Single and paired swaps in a minibinder against 6-carboxy-5,6,7,8-tetrahydropterin synthase

Target, bacterial 6-carboxy-5,6,7,8-tetrahydropterin synthase: MAEYKIVVEKDYLVFACGHFITYEGSCETLHGHNYRARVELEGDLDENYYVWDFVSLKRLMRRLVDEMDHRMLLPLQNPALTLREEDGHVHVLYKDRRYVFPKQDVAFLPIPNTTAEMLARYLLGRVRDELRKLGGGRLKALAVEVEESFGQSGWCRERMSD

Starting binder, 80 residues: HYEEIEVPESELGVSLEQIGVKPSDKVVRVARYKDANTYVIHLADGSAYLKIVLKDDYFMYFYQDKKGNVVSAGTRKVER

The site combined target strands and loops: V14 and A16, the stretches L30 to N34 and D69 to M72, and a strand running through R98 to F101, with D105 on a nearby helix. The binder met it with its own strands and a few loop residues. All effects on binding described here came from structure prediction, as did the structures themselves, and none was measured at the bench. Each round applied one or two swaps to the parent, meaning the best binder up to that point.

Round 1. N69Y, in the binder's sixth strand, made computed binding go down sharply. The asparagine had hydrogen-bonded to the backbone of target R98, right where binder V70 paired with the target strand. The variant could not be placed reliably on the target, so there were no new contacts to read. A bulky ring may have been unable to replace the small amide without disturbing the strand pairing. The starting design remained the parent.

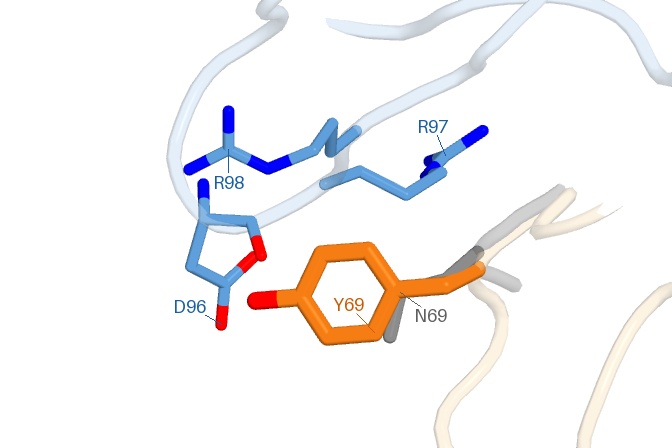
N69Y overlaid on the parent's pose, with the old side chain in gray, the new one in orange and target D96, R97 and R98 in blue. These views use one predicted model apiece and draw its polar contacts as dashes; the text counts only contacts that most of the models share.

Round 2. G68W/N69Q was far inferior by the score and was discarded. Binder G68 had only grazed target R97 and Y99, while N69 had bonded to the R98 backbone. Again the prediction yielded no trustworthy complex. Tryptophan might have crowded the strand edge, or the longer glutamine might have misplaced its amide, but the pair did not separate these possibilities.

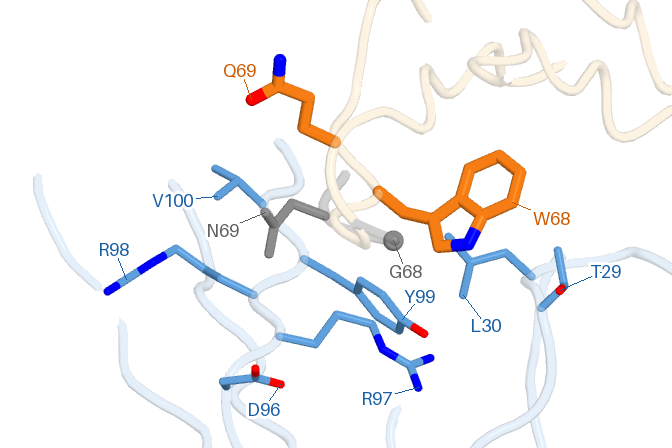
G68W/N69Q overlaid on the parent's pose, beside target T29, L30 and D96 through V100.

Round 3. With T75N, predicted affinity stayed about level. Further along the binder's sixth strand, the threonine had hydrogen-bonded to target D105; asparagine bonded to the backbone of target H70 instead. Binder K55 also shifted its packing from target V14 to D69, and binder D56 came near that same acidic residue. Trading one polar contact for another apparently brought no net benefit, and T75 was retained.

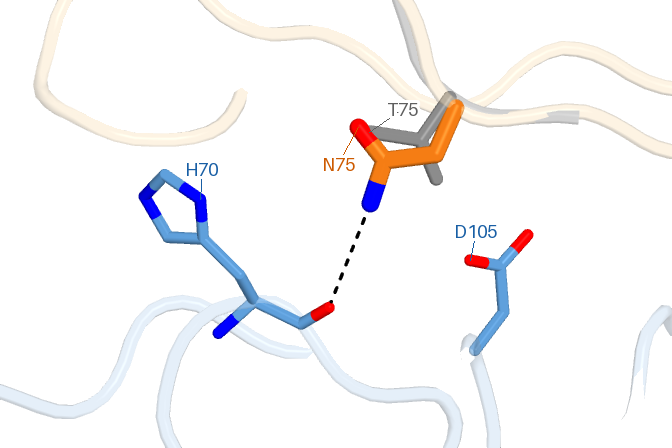
T75N with target H70 and D105.

Round 4. Q18E/A73S was predicted to strengthen binding and became the parent. Binder position 18, in a loop, had no lasting contact with the target as either residue. In the sixth strand, A73 had rested against target F101, whereas serine formed a hydrogen bond to the backbone of target V100. Binder Y2 meanwhile lost its packing against target H33. A small hydroxyl suits the edge of a strand, making serine the likelier contributor, although this round alone could not establish that.

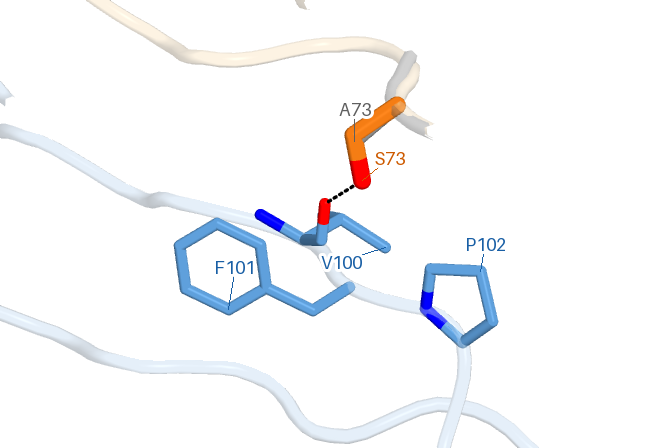
A73S with target V100, F101 and P102.

Round 5. Y61R, in the binder's fifth strand, made computed binding go up and was carried forward. Neither tyrosine nor arginine touched the target consistently, so the contacts did not explain the gain. The position lay between the binder's interface residues M60 and F62, and because side chains alternate faces along a strand, any effect was probably indirect.

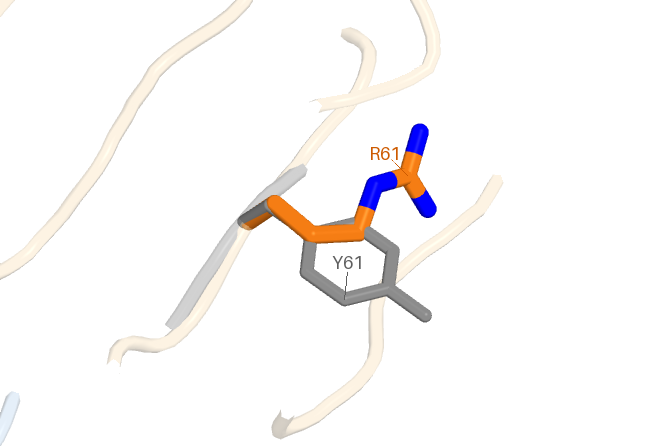
Y61R, with no target residue near enough to be drawn.

Round 6. Y2H left computed binding essentially unchanged. In the binder's N-terminal loop, tyrosine had both leaned on target H31 and hydrogen-bonded to it, and histidine did the same. A hydrogen bond also appeared between binder Y33 and target T29, without evident benefit. Either polar aromatic ring seemed adequate here, and the parent kept Y2.

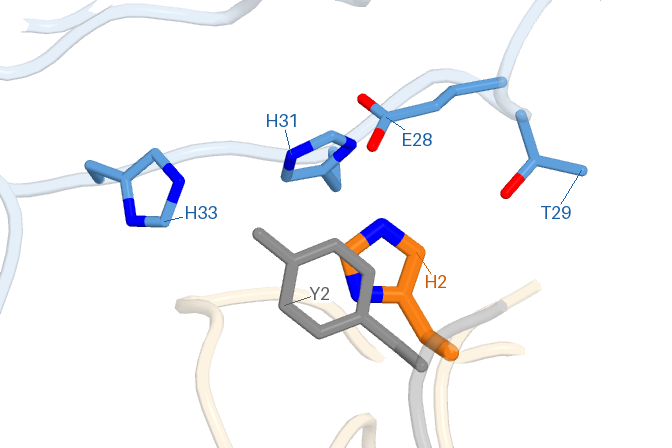
Y2H with target E28, T29, H31 and H33.

Round 7. After L54F, in the binder's fourth strand, predicted affinity fell. Leucine had sat against target A16 and H70, and phenylalanine reached C17 as well. Binder I52 gained contact with target G18, binder M60 moved from target R71 to D105, and binder S72 formed a backbone bond with target V100. However, binder K55 and S73 lost their hydrogen bonds to the target backbone at V14 and V100. The larger ring seemed to gain contact at the price of displacing other parts of the interface, and the swap was dropped.

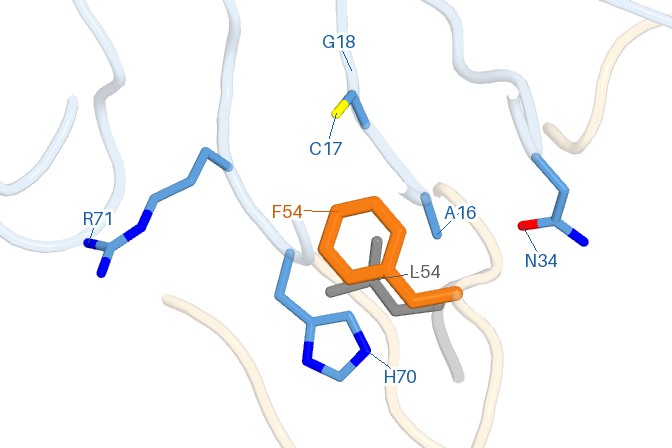
L54F with target A16, C17, G18, N34, H70 and R71.

Round 8. L54M was expected to reduce affinity, so leucine stayed. Like phenylalanine, methionine kept the contacts with target A16 and H70, added C17 and brought binder M60 against target D105. Binder D56 also approached the like-charged target D69, though that had carried no net cost in round 3. Together, the two swaps at position 54 suggested that compact, branched leucine fitted better than side chains with a longer reach.

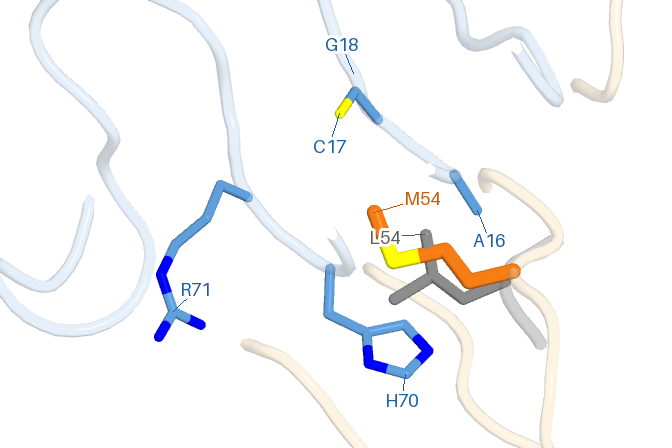
L54M with target A16, C17, G18, H70 and R71.

Round 9. V53P was superior by the score and gave the new parent. Valine, in the binder's fourth strand, had made no persistent target contact, and proline only brushed target A16 and N34. Elsewhere, binder N37 now packed against target G32, and binder M60 against target H70. Proline often disrupts strands because it lacks a backbone NH, but here its rigidity may have favored a local shape that seated other residues better.

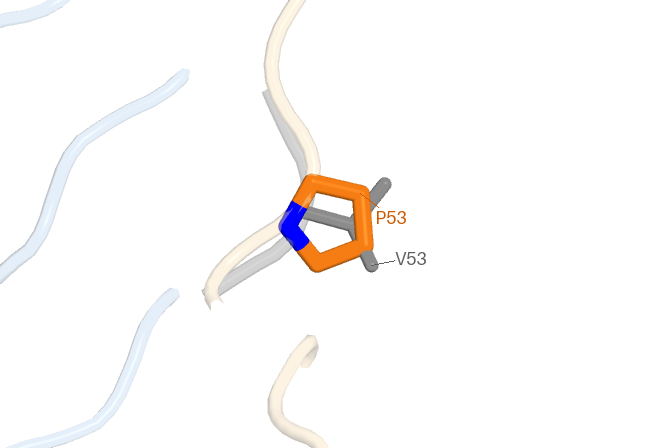
V53P, with no target residue within drawing range.

Round 10. F62D, in the binder's fifth strand, was predicted to weaken binding greatly and was rejected. In the parent, the ring lay against a hydrophobic patch formed by target L30, M72 and F101. With aspartate, no dependable binding arrangement emerged. The likely reason was that a short, charged side chain could not cover this patch and would be costly to remove from water.

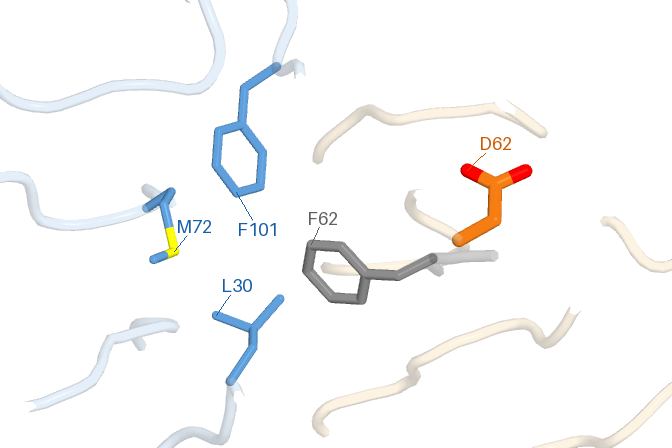
F62D with target L30, M72 and F101.

Round 11. E18Q, which restored the binder's original loop residue, scored about the same as the parent. Neither side chain held a contact with the target. Binder M60 and F62 both lost their packing against target M72, with little apparent consequence. Since the glutamate was dispensable in this background, the gain in round 4 most likely came from A73S. The parent went on with E18.

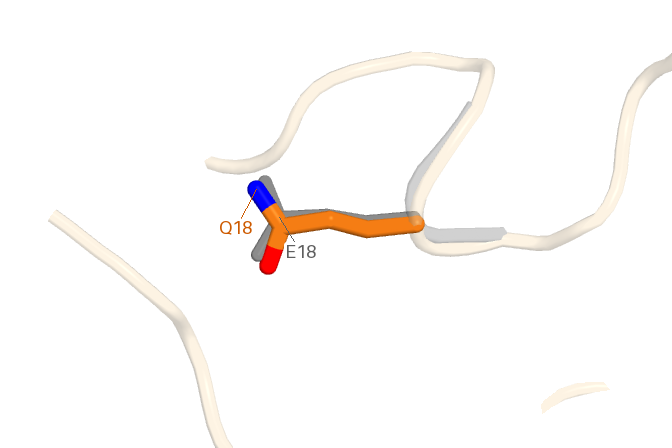
E18Q, with no target residue close enough to appear.

Round 12. With Y2G/I52Y, predicted affinity fell steeply, and neither swap was kept. Binder Y2 had packed against and hydrogen-bonded to target H31, while I52, in the fourth strand, had covered target H31 and G32. The variant's position on the target was too uncertain to interpret. Glycine removed a ring from beside H31 and tyrosine may have overfilled the space next to G32; either or both could have been responsible.

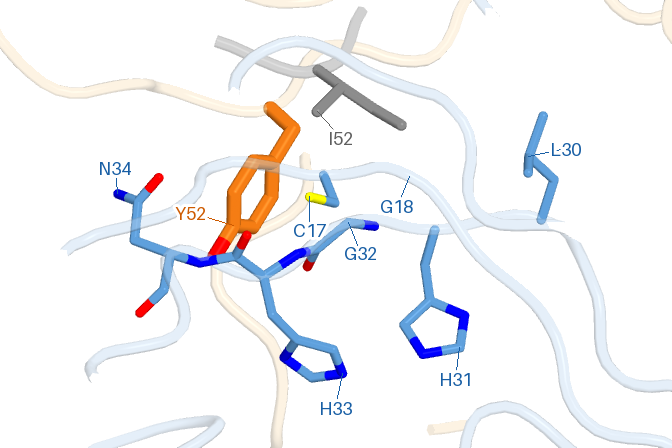
I52Y with target C17, G18 and L30 through N34.

Round 13. Y63F made no appreciable difference to computed binding. This position in the binder's fifth strand did not engage the target steadily with either ring, which was consistent with the hydroxyl mattering little to the interface. Y63 remained in the parent.

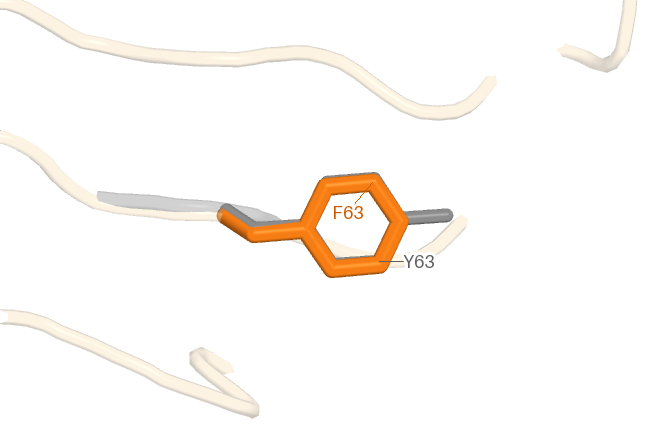
Y63F, with no target residue near enough to show.

Round 14. M60L, also in the fifth strand, was expected to reduce affinity by a large margin. Methionine had nestled against target H70, R71 and M72. Leucine made only glancing contact with target G18, H70, R71 and D105, and new packing between binder L50 and target L30 did not compensate. Both side chains are hydrophobic, so shape was the probable cause: the flexible, unbranched methionine could follow a surface that leucine could not. M60 was kept.

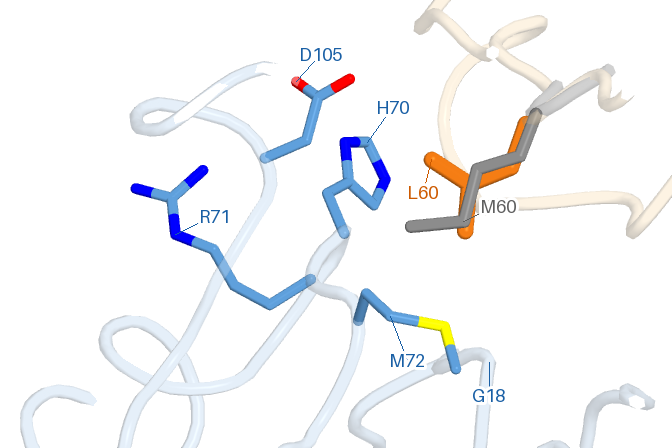
M60L with target G18, H70, R71, M72 and D105.

Round 15. G68V, in the binder's sixth strand, was inferior by the score and was set aside. Valine skimmed target R97 and Y99 much as glycine had. Binder M60 and F62 lost contact with target M72, but the same loss had been harmless in round 11, so the contacts gave no clear explanation. Glycine may have allowed a backbone shape that larger residues resist, which would also fit round 2.

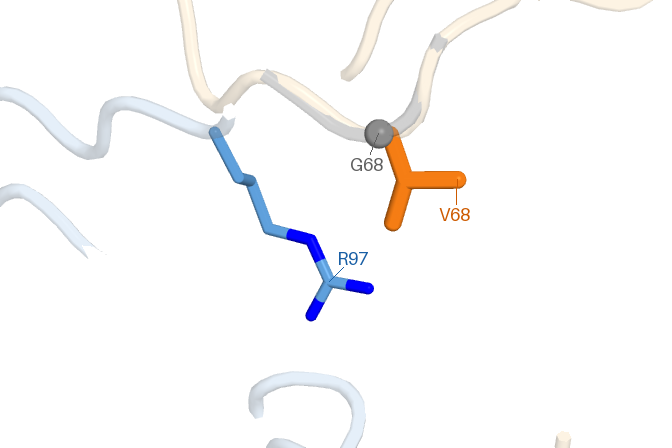
G68V with target R97.

Round 16. After T38S, in the binder's third strand, predicted affinity held roughly steady. Serine preserved the packing against target H31 but not threonine's hydrogen bond to the backbone of target G32. Binder L50 gained contact with target L30, while the N37 and M60 contacts acquired in round 9 disappeared. These changes were apparently minor or offset each other, and the parent stood.

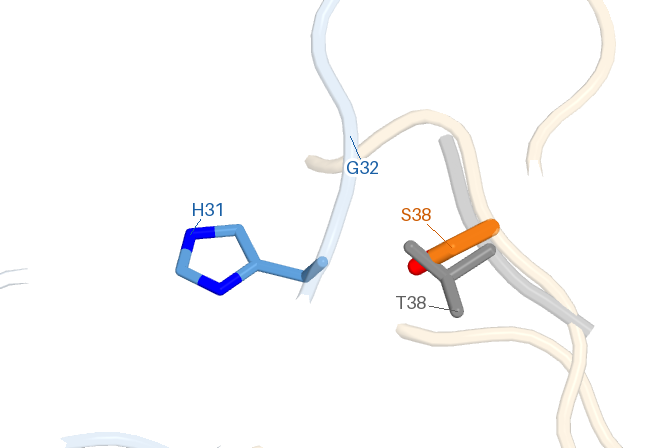
T38S with target H31 and G32.

The best design was the parent from round 9, carrying Q18E/V53P/Y61R/A73S. It was far superior to the start by the score, and its interface was predicted with confidence.

Final binder: HYEEIEVPESELGVSLEEIGVKPSDKVVRVARYKDANTYVIHLADGSAYLKIPLKDDYFMRFYQDKKGNVVSSGTRKVER

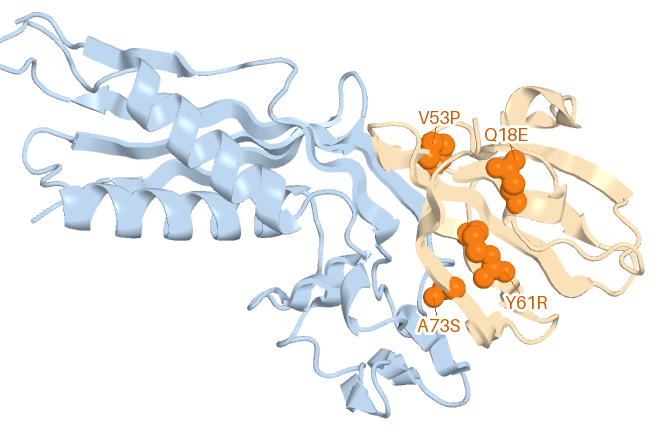
The whole final complex, with the target in pale blue, the binder in pale orange and the side chains changed by Q18E/V53P/Y61R/A73S as orange spheres.

The predictions favored a binder with closely fitted hydrophobic side chains at the center of the site: aromatic F62 against target L30, M72 and F101, flexible M60 along target H70 to M72, and compact L54 against target A16 and H70. On one side, binder V70 paired with the target strand at R98 and V100, supported by the small polar side chains of N69 and S73, with glycine preferred at 68. On the other, binder Y2, Y33, A36, T38 and I52 gathered around target H31, where histidine at 2 and serine at 38 were tolerated. Binder N37 bonded to target G32 and N34, and binder K55 formed a salt bridge with target D69, though neither was varied. Proline at binder position 53 and arginine at 61 were favored despite little or no direct contact.

The changes to avoid in the binder, according to the predictions, were aspartate on the hydrophobic patch at 62, leucine at 60, longer side chains at 54, added bulk at 68 or 69, and the combination Y2G/I52Y. Shape appeared to matter as much as hydrophobicity, since exchanging leucine and methionine lowered computed binding at both 54 and 60.